# A nanobody against the arginine-rich face of a VanZ-like protein

The starting design is a 124-residue nanobody that sits against its target mainly through the CDR3 loop, with some help from CDR1. The target is a VanZ-like domain-containing protein from an unclassified Alkalinema, and the sequence used may be a single domain of it.

Target sequence: MFSSRQSWYVVGVAYGLTFGLILYLAYQGLLPTYLTQNDKLAHFVLYGLMTFVGQRVTNDRCIRLGRLRMPLFPIGFFLFTTIEEACQGLSPNRSLDAGDLVMSYLGIVAGFWLDRWLRRQQR

Starting nanobody: DVQLVESGGGLVQPGGSLRLSCAYSGSIYYINRIDWYRQAPGKERELVAGIGLKGDNPADSTNYADSVKGRFTISRDSAKNTVYLQMNSLKPEDTAVYYCNALVDYDFTSDYYWGQGTQVTVSS

Here is the predicted structure of the unmutated complex.
Amino acid sequence: MFSSRQSWYVVGVAYGLTFGLILYLAYQGLLPTYLTQNDKLAHFVLYGLMTFVGQRVTNDRCIRLGRLRMPLFPIGFFLFTTIEEACQGLSPNRSLDAGDLVMSYLGIVAGFWLDRWLRRQQR
Amino acid sequence: DVQLVESGGGLVQPGGSLRLSCAYSGSIYYINRIDWYRQAPGKERELVAGIGLKGDNPADSTNYADSVKGRFTISRDSAKNTVYLQMNSLKPEDTAVYYCNALVDYDFTSDYYWGQGTQVTVSS
Repeated sequence: MFSSRQSWYVVGVAYGLTFGLILYLAYQGLLPTYLTQNDKLAHFVLYGLMTFVGQRVTNDRCIRLGRLRMPLFPIGFFLFTTIEEACQGLSPNRSLDAGDLVMSYLGIVAGFWLDRWLRRQQR
Repeated sequence: DVQLVESGGGLVQPGGSLRLSCAYSGSIYYINRIDWYRQAPGKERELVAGIGLKGDNPADSTNYADSVKGRFTISRDSAKNTVYLQMNSLKPEDTAVYYCNALVDYDFTSDYYWGQGTQVTVSS
């Protein structure tokens, strides 16, 4: 079921470039209508997949502060997502939407827990 | 939670070999790595060897104290939920109580669990 770490690096680069392109097109106002019409689902799916892939690329790496475990990619991507949402307010086509942000966060949580769940099923 | 049971200790002559076992149970799917520590009388507990349980390649996560490199080998058998420490070319200074330690990574917390220890005595 799982691929080698080299395969996950390739998937990570490909998806990262795709995600970056989608962001670029959003700021240019060039996104296809089907993405803008299903923006809540798109946020959940895109951010969930990004987090899952990020977990695989980083191999569930974390920072440990005493008993606190901070999963590296989900926390970093959560911060990126929050900052990027704030930066939307600087765009000429402002679109600060709390619903989109919530769906992005739910996606991040879902992607993280899916990776953790699959790891618990491995022998 | 996680339970660790060490076994395989005993009395051995210098130059001899022993294999220690650390059987882990409970919430084993959260265990990130298993480390062996030892504590000689009057000394502080020190790391001997460690091995990760999460990677595809155990060698990427295996480490040894300088004092045991080349003599001790750590390995794992996930089917038996056991980590082994093969101790070869034993010296009197290896005499200690050997402890198994698990780093357990829950989603947002990490905890350490310890076994009860097993005595290794290398008689001179």

CDR3 lies along a strand and loop of the target, where the binder's F108 and S110 pair backbone to backbone with target R69 and R67. The binder's D105, D107 and D111 form salt bridges with the surrounding arginines, while its CDR1 residues Y29 and Y30 rest on target R120.

All structures and binding outcomes here are computer predictions, not measurements. Each mutant is built on, and compared with, the best design so far, called the template.

## CDR3 and its neighbours

What does D56F+T109V do? Predicted binding is about unchanged. The binder's D56, in CDR2, has no steady partner, whereas F56 leans on target Q122. V109 settles against target R67, which the threonine only grazes. These added contacts bring no clear benefit, and the starting design remains the template.

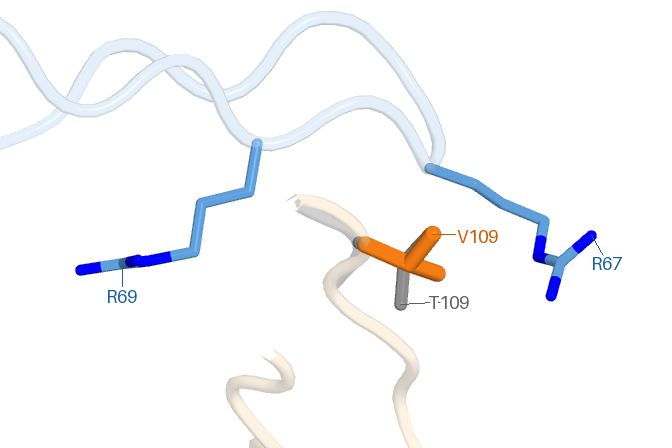
T109V beside target R67 and R69, with the old side chain in gray, the new one in orange and target residues in blue. In every panel, a dashed line is a polar contact in that particular model; the text follows the consensus of the predictions, so the two can differ.

How does Y106P+S110G fare? It is a far poorer predicted binder. In the template, the backbones of Y106 and S110 hydrogen-bond to target R116 and R67, respectively, but the mutant cannot be placed reliably. Proline restricts a backbone and glycine loosens it, so either could disturb the loop shape those bonds require.

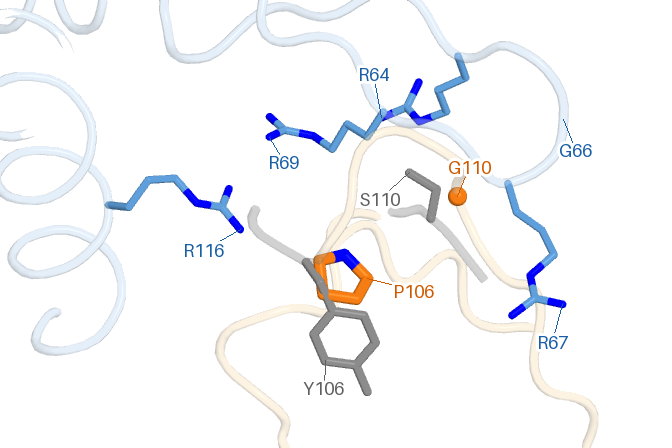
Y106P+S110G laid onto the template's pose, with target R64, G66, R67, R69 and R116.

What about D107E+D111E, which lengthens two acidic side chains? The pair is predicted to weaken binding sharply. The binder's D107 forms a salt bridge with target R116 and touches F112, while its D111 pairs with target R67. With glutamates, no dependable binding mode emerges. The charge is the same, which suggests that reach and geometry matter at one or both positions.

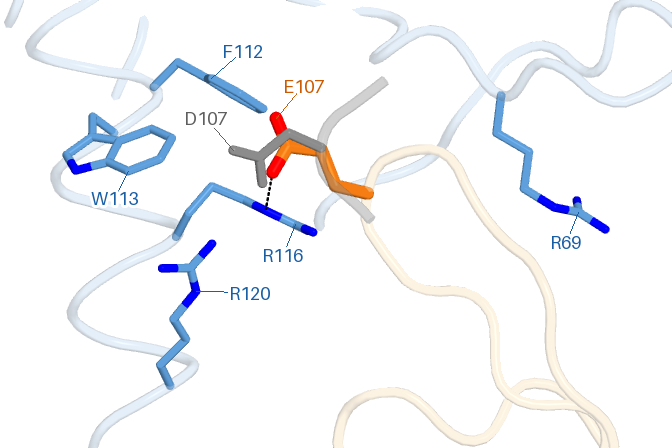
D107E with target R69, F112, W113, R116 and R120.

Where does Y106E+D107W land? It comes out far behind in the prediction. The template's hydrogen bond and salt bridge to target R116 give way to an uncertain placement. Tryptophan brings bulk and no charge to position 107, and an acid next door may be unable to stand in, though the glutamate could also do harm itself.

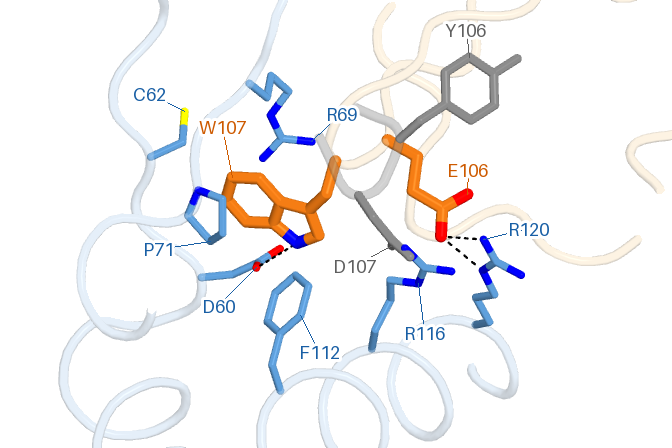
Y106E+D107W among target residues including R69, P71, F112, R116 and R120.

## CDR1, CDR2 and CDR3 along the helices and strands

What happens with Y29N+D56F? This mutant is a better predicted binder and becomes the template. N29 keeps the tyrosine's contact with target R120 but gives up R123. F56 now nestles against target S4, R5, W8 and R56, where a tryptophan ring and arginine side chains offer good surfaces for an aromatic group. Nearby, the binder's K54 gains hydrogen bonds to the backbone of target R119 and Q122, and its G55 backbone bonds to Q122.

The same phenylalanine reaches only Q122 when paired with T109V, so its fit appears to depend on context. Perhaps the smaller residue at 29 lets CDR2 settle differently.

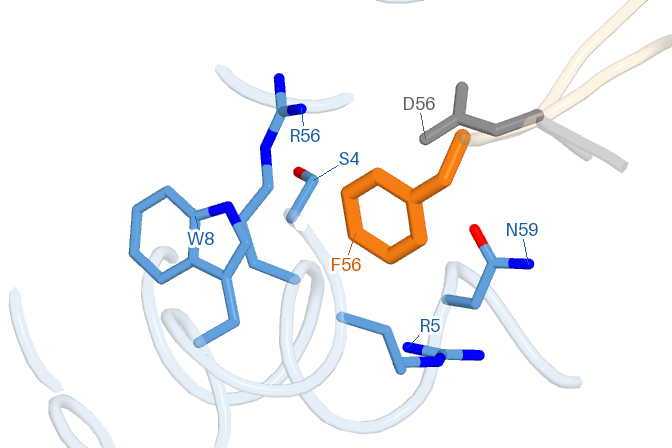
D56F with target S4, R5, W8, R56 and N59.

How does N29M+L103F compare? It is expected to reduce affinity greatly. The template's N29 and L103 lie against target R120 and R64, respectively, and the mutant has no trustworthy pose. Both replacements are larger, so crowding is plausible, but their effects cannot be separated.

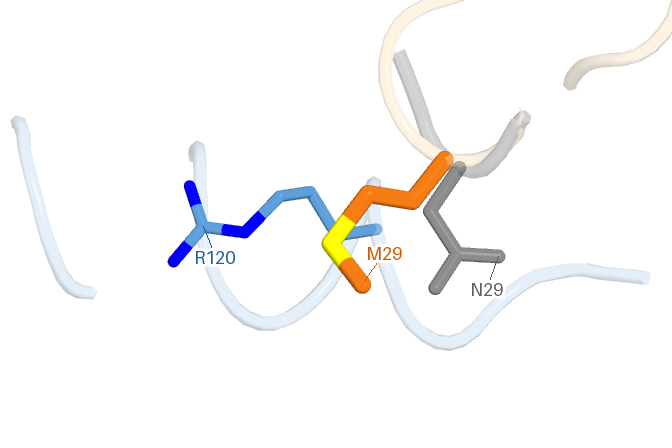
N29M overlaid on the template's pose, next to target R120.

And Y106T+T109V? It comes out ahead in the prediction. In the current template, Y106 only brushes target R69 and R116, whereas T106 recovers the backbone hydrogen bond to R116. V109 rests on target R67, which T109 hardly reaches. A small, branched threonine may favor the local backbone shape, and valine may suit the hydrocarbon stretch of arginine. Neither can be credited alone, and both pass into the new template, where F56 touches target N59 in place of R56.

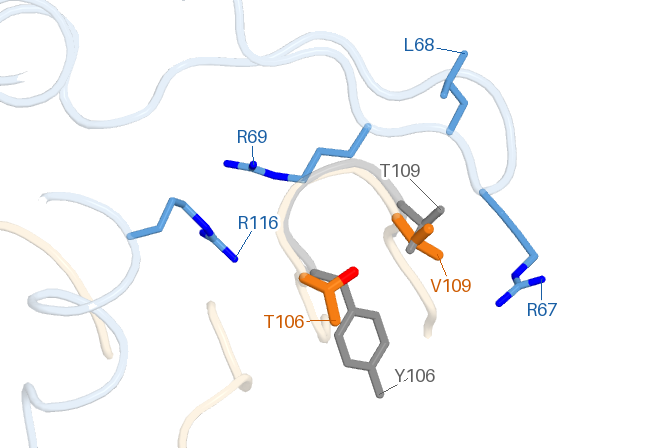
Y106T+T109V alongside target R67, L68, R69 and R116.

## The CDR2 loop and the rest of the interface

What follows from K54H+G55N? Predicted binding falls steeply. H54 still touches target R119 but lacks lysine's hydrogen bonds to the target backbone, and N55 loses glycine's bond to Q122. The binder's F56 also leaves target S4, R5 and W8 for R56 and Q122, suggesting that these adjacent loop residues work as a unit.

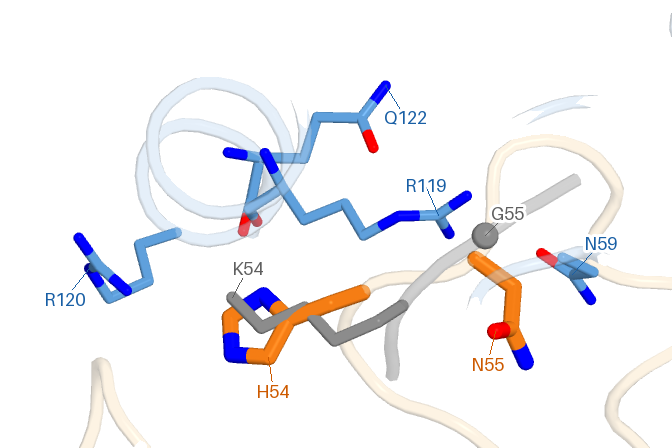
K54H+G55N near target N59, R119, R120 and Q122.

Does F56L+D105E change the picture? Yes, the mutant is a much poorer predicted binder. Leucine removes the ring that lies against target W8, while glutamate lengthens an acid that bridges target R64 and R69. Either could spoil a close fit, but the modelled complex is too uncertain to show how.

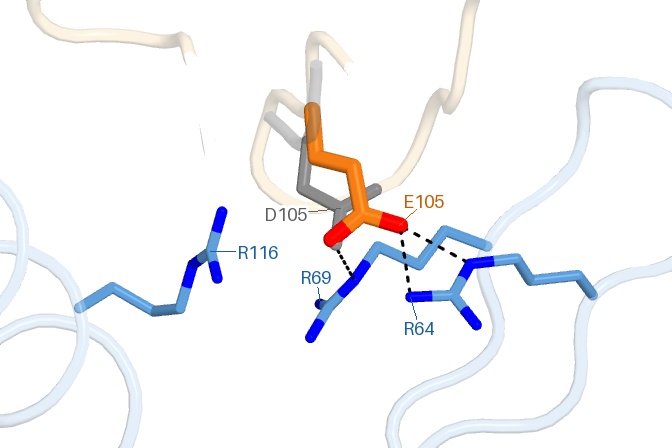
D105E with target R64, R69 and R116.

What of F56N+D105P, at the same positions? This pair is predicted to weaken binding severely. Asparagine offers little of phenylalanine's broad surface to the target's W8 patch, and proline cannot form aspartate's salt bridges with target R64 and R69. With no reliable pose, these remain chemical inferences.

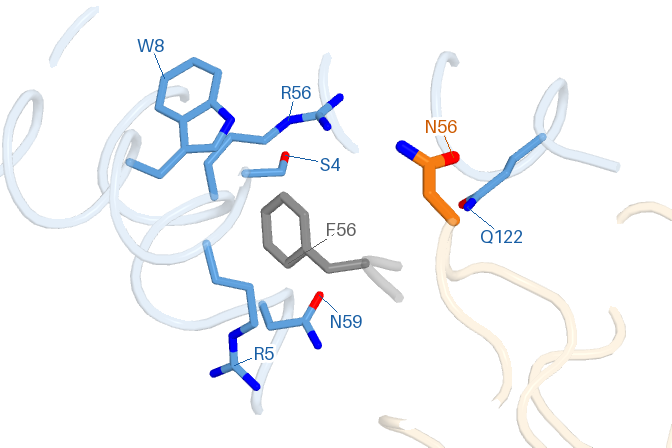
F56N laid onto the template's pose, with target S4, R5, W8, R56, N59 and Q122.

How does N29D+F56P turn out? It trails the template by a wide margin in the prediction. An acid might seem to suit N29's place beside target R120, but proline both removes F56's aromatic contacts and constrains CDR2. The mutant finds no convincing placement, so the effect of D29 alone stays unknown.

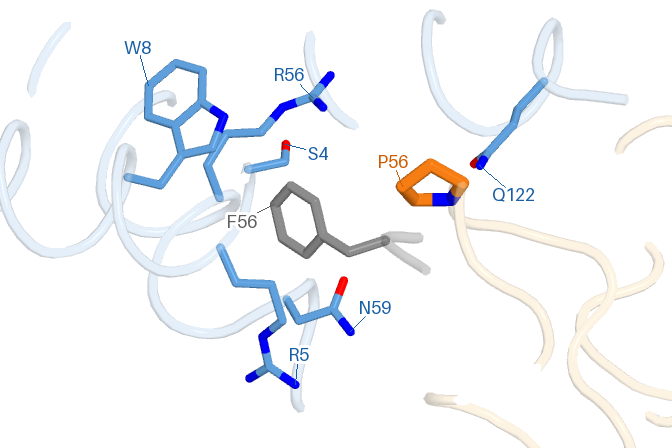
F56P superimposed on the template's pose, near target S4, R5, W8, R56, N59 and Q122.

What does K54N+G55Y bring? A large drop in affinity is expected. N54 only skims target R119 and R123, and Y55 scarcely meets target N59. The hydrogen bonds from these positions are gone, and the binder's F56 loses target W8. Asparagine may be too short to replace lysine, or the loop may need glycine's flexibility.

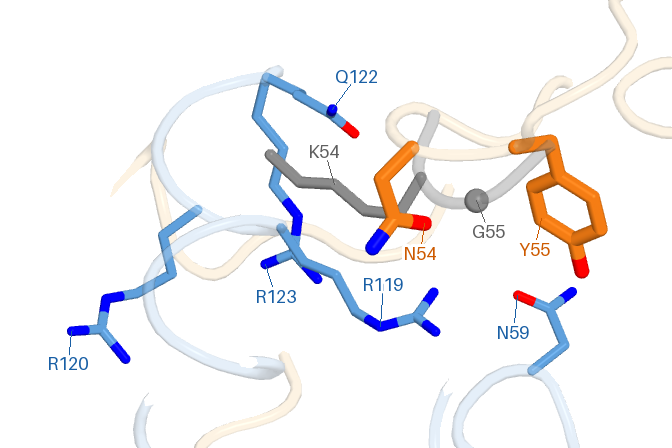
K54N+G55Y with target N59, R119, R120, Q122 and R123.

Where does G55I+F56V stand? It is a far poorer predicted binder than the template. I55 lacks the backbone bond to target Q122, and V56 merely grazes Q122 instead of covering target S4, R5, W8 and N59. Adjacent branched residues may distort the loop, and valine is probably too small to span that patch.

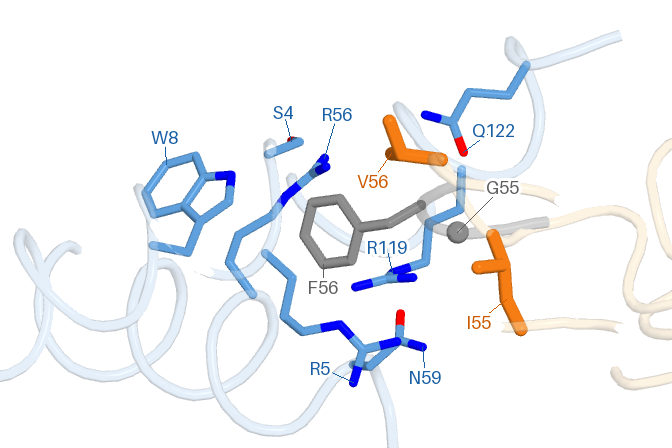
G55I+F56V among target residues including S4, R5, W8, N59 and Q122.

## Around target R67, and across to CDR2

What is the effect of K54L+D111Q, which removes two charges? It is predicted to weaken binding greatly. L54 touches target R123, but its side chain cannot make lysine's hydrogen bonds. Q111 stays against target R67 without the salt bridge. The binder's G55 also loses its bond to Q122, and F56 slips off target R5 and W8. Simple contact seems a poor substitute for polar pairing at one or both sites.

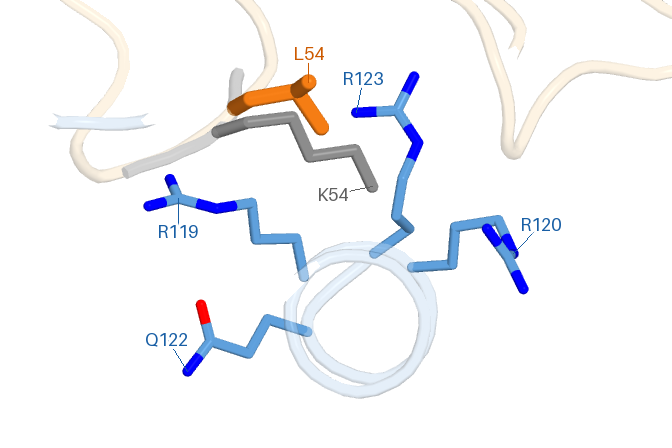
K54L beside target R119, R120, Q122 and R123.

How about T106Y+V109L? It comes out behind in the prediction, though by less than the previous mutant. The local contacts do not explain this: the Y106 backbone bonds to target R69 and R116, and L109 still lies on target R67. The losses are in CDR2, where K54 no longer rests against target R119, G55 loses its bond to Q122 and F56 parts from W8. Bulkier CDR3 residues may shift how the whole nanobody sits. The template stands.

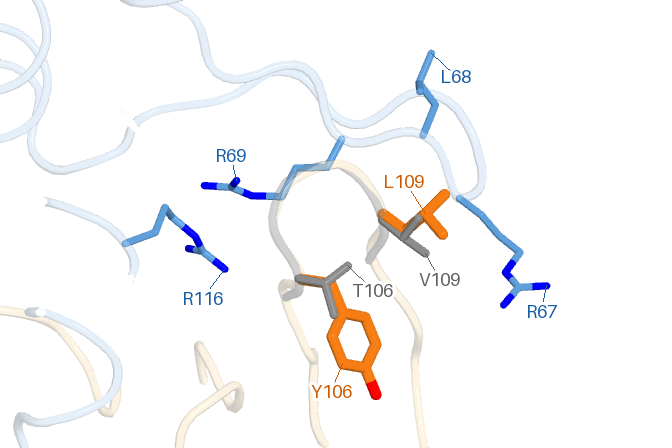
T106Y+V109L with target R67, L68, R69 and R116.

## The whole interface

The best design overall is Y29N+D56F+Y106T+T109V. It is a far better predicted binder than the starting nanobody, with moderate confidence in its modelled interface.

Final nanobody: DVQLVESGGGLVQPGGSLRLSCAYSGSINYINRIDWYRQAPGKERELVAGIGLKGFNPADSTNYADSVKGRFTISRDSAKNTVYLQMNSLKPEDTAVYYCNALVDTDFVSDYYWGQGTQVTVSS

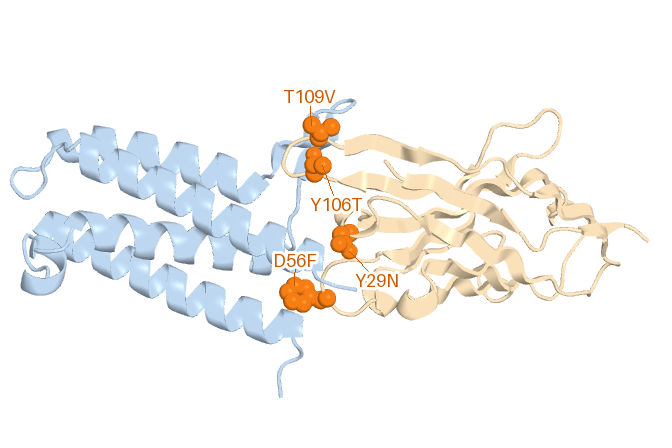
The final complex, with the target in pale blue, the binder in pale orange and side chains that differ from the start as orange spheres.

Against this target, the predictions favor a CDR3 with short acidic side chains: D105 for target R64 and R69, D107 for R116 and R120, and D111 for R67. The binder's F108 covers target P71 and F112 and, with S110, supplies backbone pairing. Compact, branched residues are preferred as a pair at binder positions 106 and 109.

They also favor a second anchor in CDR2, with lysine at 54 to reach the target backbone, glycine at 55, and an aromatic ring at 56 against the target's W8 patch. That anchor appears in the company of a small polar residue at binder position 29.

Because replacements come in pairs, individual preferences are inferred. With that caution, the predictions argue against lengthening or neutralizing the CDR3 aspartates, putting proline in the contact loops, adding bulk at binder positions 55 or 103, and any change that draws F56 away from target W8.